Engineer: The target is Regulator of ribonuclease activity B domain-containing protein, from Rhodobacterales.

Target sequence: MDHNFEAQRRETYDTFKQSKGISLPKTAVVDYAFFIEELDASWPALERALRLEGFQTRRAKDGETLIASIGPIPVTAEDIWHYERIATSIALKHDFYPDGWELAE

Starting minibinder: MSEEERIRAEARRMLNRTKYALRQVDTEEEARAILRALEAEAGQDIRLARAALEIVREELEELRERGGRPRAGGEYLDDMEDVLERLAQ

Modelled complex:
């Protein structure tokens, strides 16, 4: 399946338009979520690849979502998209698919 | 793993596939087709539809709690809820 990076980028940039009037921190840790479709996907391989690029990883309690965290980074569309693209490119090679992102509390 | 836990896990996988597909399309017509596919899949088992509805509602509640802070991945949750509510009733 061909991943639509342009649509993903557009979504990330558009979410900042929807946040007008909200006080945001200048920097934050960002959590990027990825899910598996194939139950036999290799979690350790993806975790190692992400860690080599500077992400910290954790497995969500649902057993099907991997969280890749990085930061603090500037809370801007450009910086968030930069790392989103990197993490997504790696995840897709391991059959994990992006499920969005959010600022860590 | 209980039967309820298995159904919830299946619902989560269905929702994840649906959310991903919705985020890949550029037109409203394509999005509507994906929502119809969700309706068809979830309509096969009311337990699946109800579990999926619970998950979507939990995600919508989390969005409200965040007060509109920027995030990605929630664009179609209201549309998915509408589909699942019709099936779960």
């Amino acid at each position: 399946m061909d991943h639509n990076f342009e649509a993903q980028r557009r979504e990330t940039y558009d979410t900042f338009k929807q946040s007008k009037g909200i006080s945001l921190p200048k920097t934050a840790v960002v959590d990027y979520a990825f899910f598996i479709e194939e139950l036999d996907a290799s979690w350790p391989a993806l975790e190692r690849a992400l860690r080599l690029e500077g992400f910290q990883t954790r497995r969500a309690k649902d057993g099907e979502t991997l969280i890749a965290s990085i930061g603090p980074i500037p809370v801007t569309a450009e910086d968030i998209w930069h790392y989103e693209r990197i993490a997504t490119s790696i995840a897709l090679k391991h059959d994990f698919y992006p499920d969005g992102w959010e600022l860590a509390e | 793993m209980s039967e309820e836990e298995r159904i919830r896990a299946e619902a989560r996988r269905m929702l994840n596939r649906t959310k991903y597909a919705l985020r890949q399309v550029d037109t409203e017509e394509e999005a509507r087709a994906i929502l119809r596919a969700l309706e068809a899949e979830a309509g096969q088992d009311i337990r699946l539809a109800r579990a999926a509805l619970e998950i979507v509602r939990e995600e919508l509640e989390e969005l409200r709690e965040r007060g509109g802070r920027p995030r990605a991945g929630g664009e179609y949750l209201d549309d998915m809820e509408d589909v699942l509510e019709r099936l779960a009733q």

Analyst: Every structure and binding outcome here is a prediction from a modeled interface, not a measurement.

Engineer: What does the binder swap Q89A do?

Analyst: The predicted effect is neutral, so the starting design remains our template, the best so far. Neither side chain at the binder's tail makes lasting contact with the target.

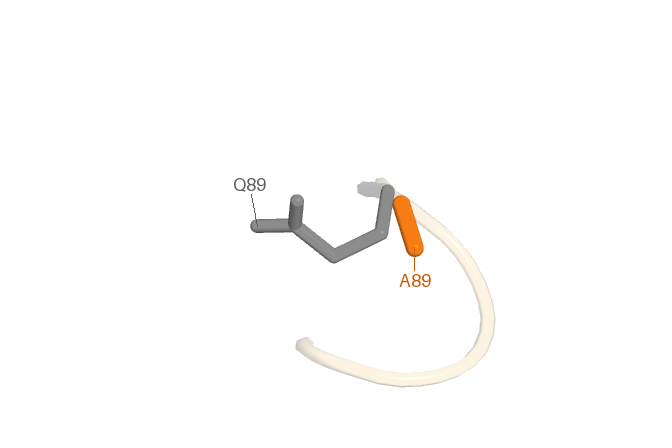
Q89A, with the old side chain gray and the new one orange; target residues, blue when drawn, are too distant here. Dashes in these pictures mark polar contacts in a single prediction; a bond that most other predictions lack is treated as absent in the text.

Engineer: And R71Q, in a binder loop?

Analyst: The calculation favors it, and this design becomes the template. Glutamine keeps the backbone hydrogen bond to target T15 and the packing against E102, but gives up the E102 salt bridge. Elsewhere, binder Q24 gains a hydrogen bond to target H3, while binder R23 stops resting against target D99. These contacts don't clearly explain the gain.

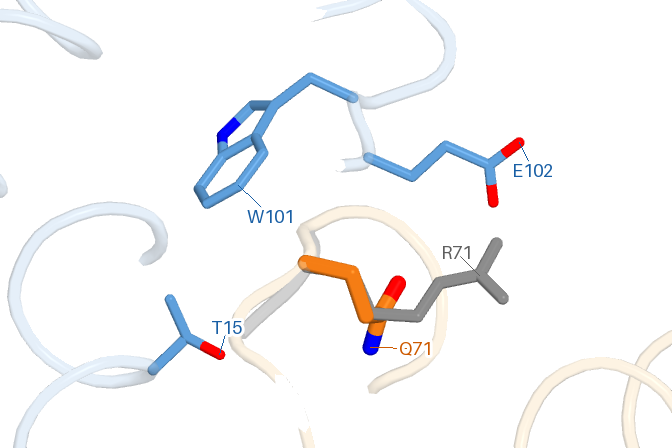
R71Q beside target T15, W101 and E102.

Engineer: How does D26Y fare, in another loop?

Analyst: It comes out about even and is not kept. Aspartate forms a salt bridge with target R10, whereas tyrosine hydrogen-bonds to target N4 and lies against N4 and A7. The exchange may simply balance out.

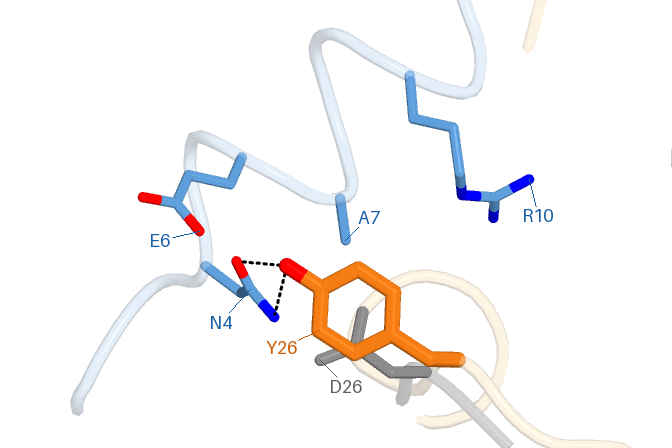
D26Y with target N4, E6, A7 and R10.

Engineer: What about R66H, on the binder's third helix?

Analyst: The calculation is indifferent, so R66 stays. Arginine forms salt bridges with target E102 and E105 and hydrogen-bonds to the L103 backbone. Histidine only touches and hydrogen-bonds to E102, which suggests the longer reach is dispensable.

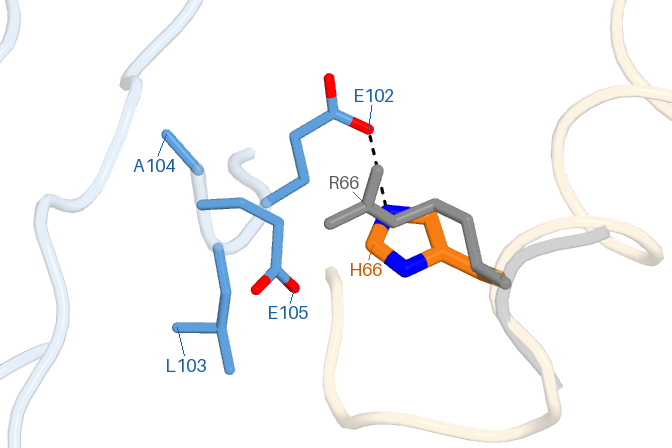
R66H near target E102, L103 and E105.

Engineer: And N16Y, on the first helix?

Analyst: The predicted effect is negative, and the swap is dropped. Asparagine rests against target F35, and tyrosine keeps that contact while also pressing on D99. A bulky, uncharged ring may be a poor fit for this acid-lined site.

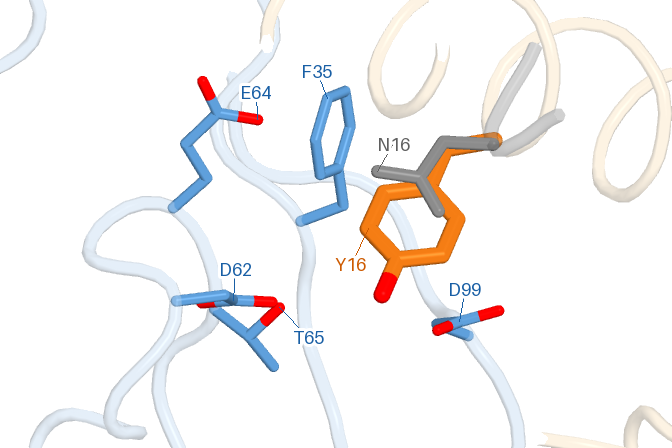
N16Y among target F35, D62, T65 and D99.

Engineer: What happens with K19E, on the same helix?

Analyst: Little changes in the prediction, and the template stands. A salt bridge with target D99 gives way to two neighboring negative charges, which would normally cost something. Binder P70 also shifts its packing from target W101 toward T15 and S19, but the contacts leave the tolerance unexplained.

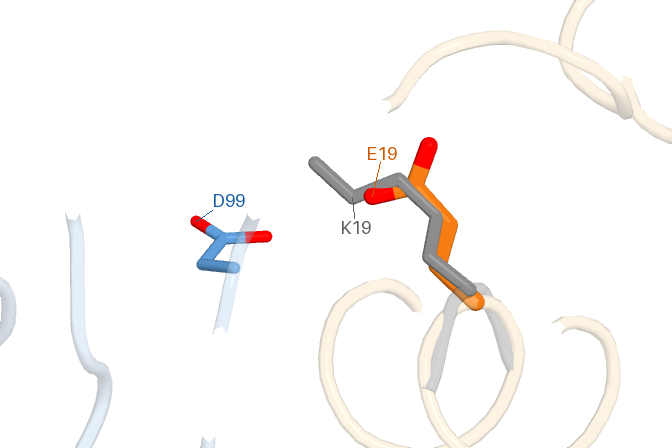
K19E next to target D99.

Engineer: How about the loop swap G68V?

Analyst: It is disfavored by the calculation, so glycine stays. Valine touches target I22, but the backbone hydrogen bond to S19 disappears. Binder R69 and P70 also come away from target L103 and F16, respectively, although binder Q71 gains contact with target W101. The loop may need glycine's backbone freedom to seat well.

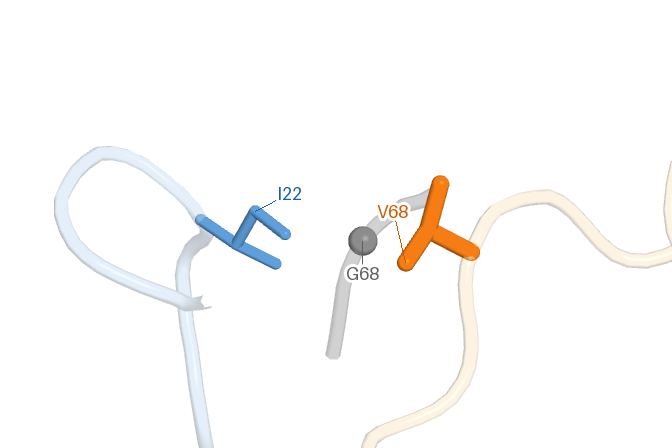
G68V beside target I22.

Engineer: What does R66K give?

Analyst: A neutral prediction, leaving the template as it is. Lysine holds the salt bridge to target E102 but loses the links to E105 and L103. As with histidine, contact with E102 seems to be enough.

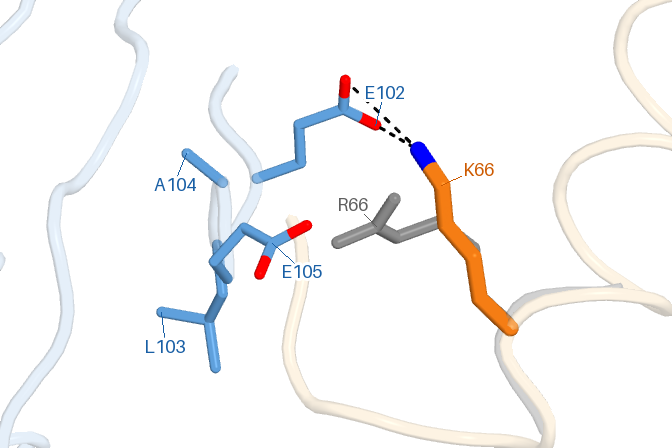
R66K with target E102, L103 and E105.

Engineer: And N16K?

Analyst: The predicted effect is positive, making this design the new template. Lysine still lies against target F35, and adds salt bridges with D62 and D99 and a hydrogen bond to T65. A flexible chain with a positive tip probably suits this acidic patch better than either asparagine or tyrosine.

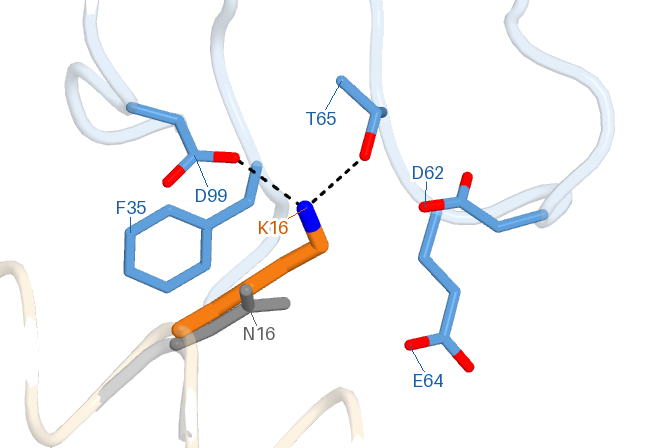
N16K among target F35, D62, T65 and D99.

Engineer: What comes of Q71E?

Analyst: The calculation strongly disfavors it, and Q71 is retained. Glutamine's contacts with target T15 and E102 vanish, and glutamate finds no stable replacement. Binder K19, G68 and R69 also lose links to target D99, S19 and L103, respectively. Since glutamate is about the size of glutamine, and arginine also holds these contacts, repulsion from the acidic surface around target E102 is the likely cause.

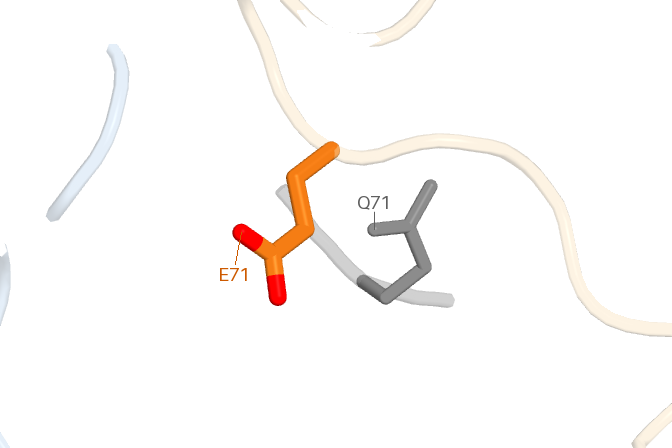
Q71E, with the old binder overlaid on the new pose and no target residue near enough to draw.

Engineer: How does E59R do, on the third helix?

Analyst: This swap is favored by the calculation and joins the template. Glutamate has no lasting partner, whereas arginine forms a salt bridge with target E102. Binder K19 also engages target D99 more fully, while binder K16 loses its bridge to target D62. Turning a negative charge positive plausibly improves the match to this acidic face.

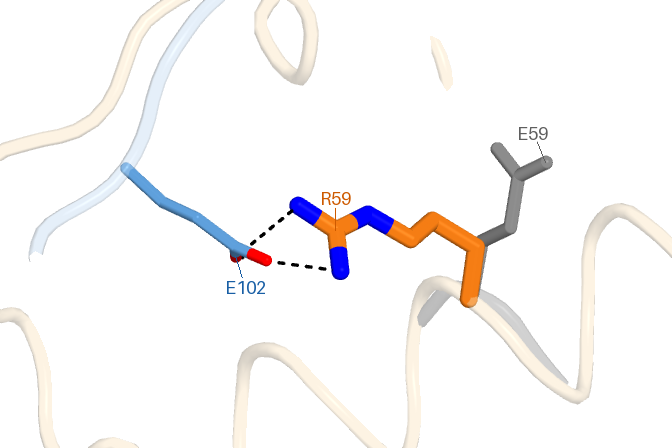
E59R with target E102.

Engineer: What about A31K, on the second helix?

Analyst: The predicted effect is negligible, so alanine stays. Neither residue engages the target, and the added positive charge finds no partner there.

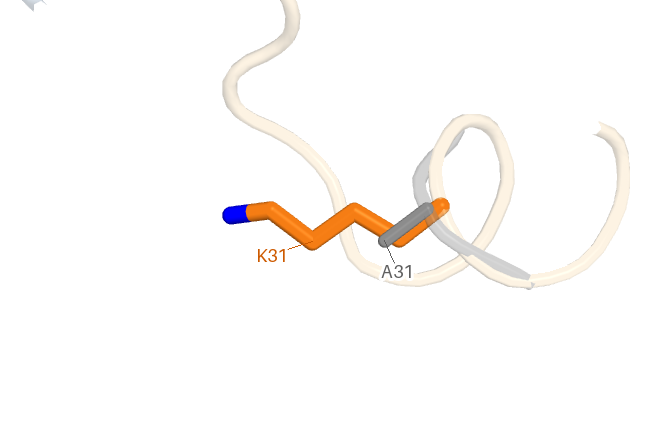
A31K, with no target residue close enough to show.

Engineer: And E4A, early in the first helix?

Analyst: It is neither favored nor disfavored, and is not carried forward. The position has no persistent target contact before or after, so its charge probably matters little.

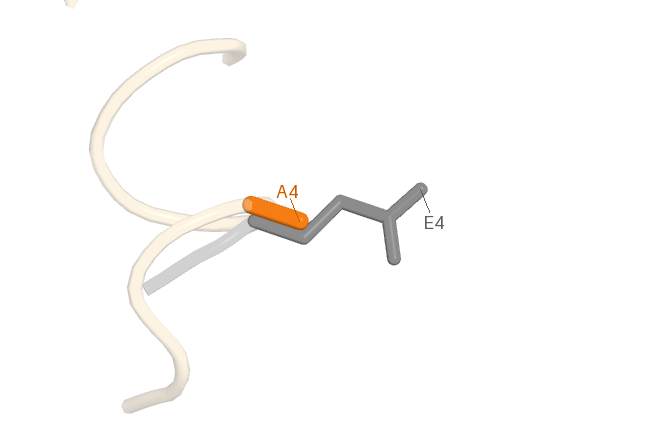
E4A, with no target residue in drawing range.

Engineer: What does A21L do, further along that helix?

Analyst: The design is predicted to be level with the template, which keeps alanine. Neither side chain settles against the target. A salt bridge appears between binder R17 and target E37, without evident benefit.

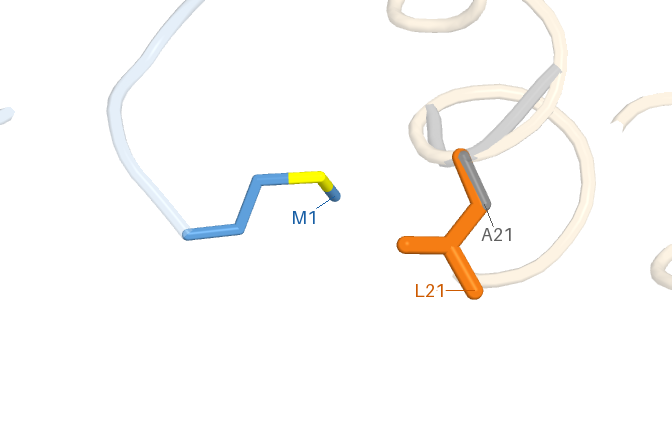
A21L near target M1.

Engineer: How about S2T?

Analyst: The calculation shows no real preference, so serine remains. Both small polar residues sit at the binder's amino end without holding on to the target.

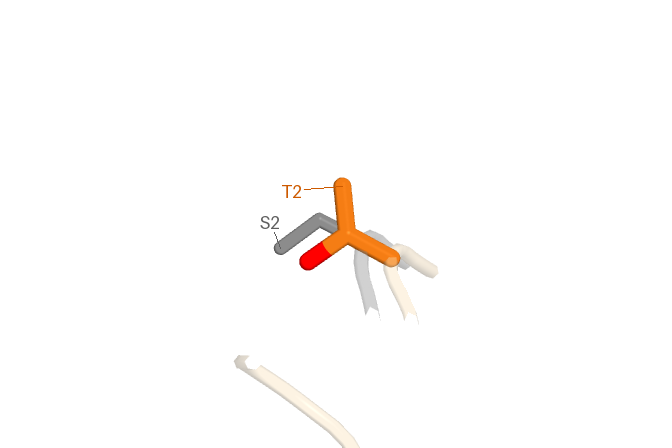
S2T, with no target residue nearby to draw.

Engineer: What is the result of the loop swap P70Y?

Analyst: The predicted effect is strongly negative, and the template keeps proline. Proline nestles among target T15, F16, L24 and W101, while tyrosine leaves that pocket and lies against E102. Binder Q71 gains hydrogen bonds to target E11 and W101, but binder K16 and K19 lose theirs to target T65 and D99. Proline's compact ring probably both fits the pocket and fixes the loop's shape.

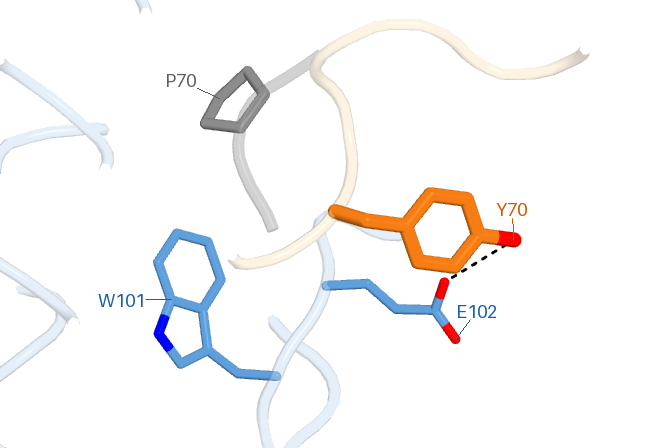
P70Y with target W101 and E102, the old binder overlaid on the new pose.

Engineer: And E75Q?

Analyst: The predicted effect is neutral, and the swap is left out. This loop glutamate sits near the like charge of target E11, and glutamine only grazes that residue. Any repulsion it relieves appears to be minor.

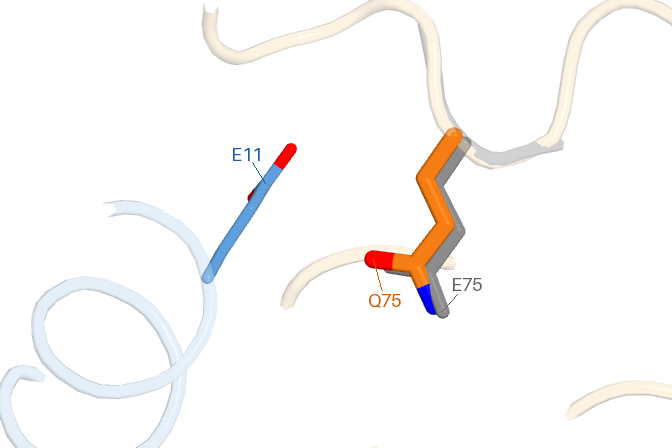
E75Q beside target E11.

Engineer: Which design is best overall?

Analyst: The one carrying R71Q, N16K and E59R. The calculation favors it by a wide margin over the start, and its interface is predicted with confidence.

Final sequence: MSEEERIRAEARRMLKRTKYALRQVDTEEEARAILRALEAEAGQDIRLARAALEIVRERLEELRERGGRPQAGGEYLDDMEDVLERLAQ

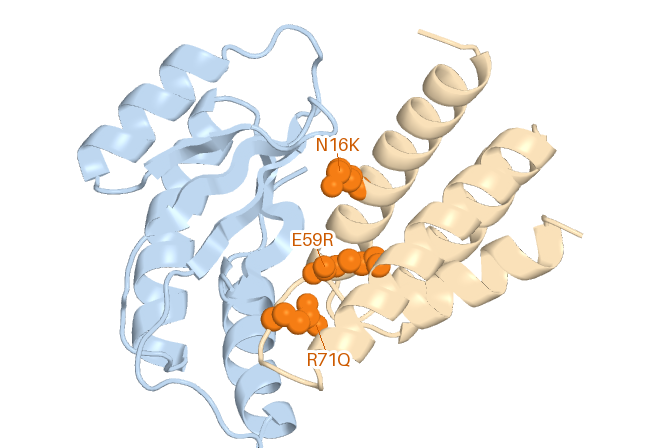
The whole final complex, with the target pale blue, the binder pale orange and the side chains changed from the start as orange spheres.

Engineer: So what does this target want from a binder?

Analyst: The predictions favor positive side chains that reach its acidic residues, namely binder K16 at target D99 and binder R59 at target E102. Charge is not rewarded everywhere: binder position 19 tolerates reversal, position 66 accepts arginine, lysine or histidine, and the charge swaps away from the interface make little difference.

In the binder's loop, they favor flexible glycine at 68, compact proline at 70 in the pocket by target F16 and W101, and neutral, polar glutamine at 71. The modeled interface also rests on binder Y20 against target F35, Y97 and P98, binder R23 paired with target E11, and a backbone hydrogen bond from binder A72 to target W101, though no swap tests those positions.

They argue against tyrosine at binder position 16, valine at 68 and, most strongly, tyrosine at 70 or a negative charge at 71.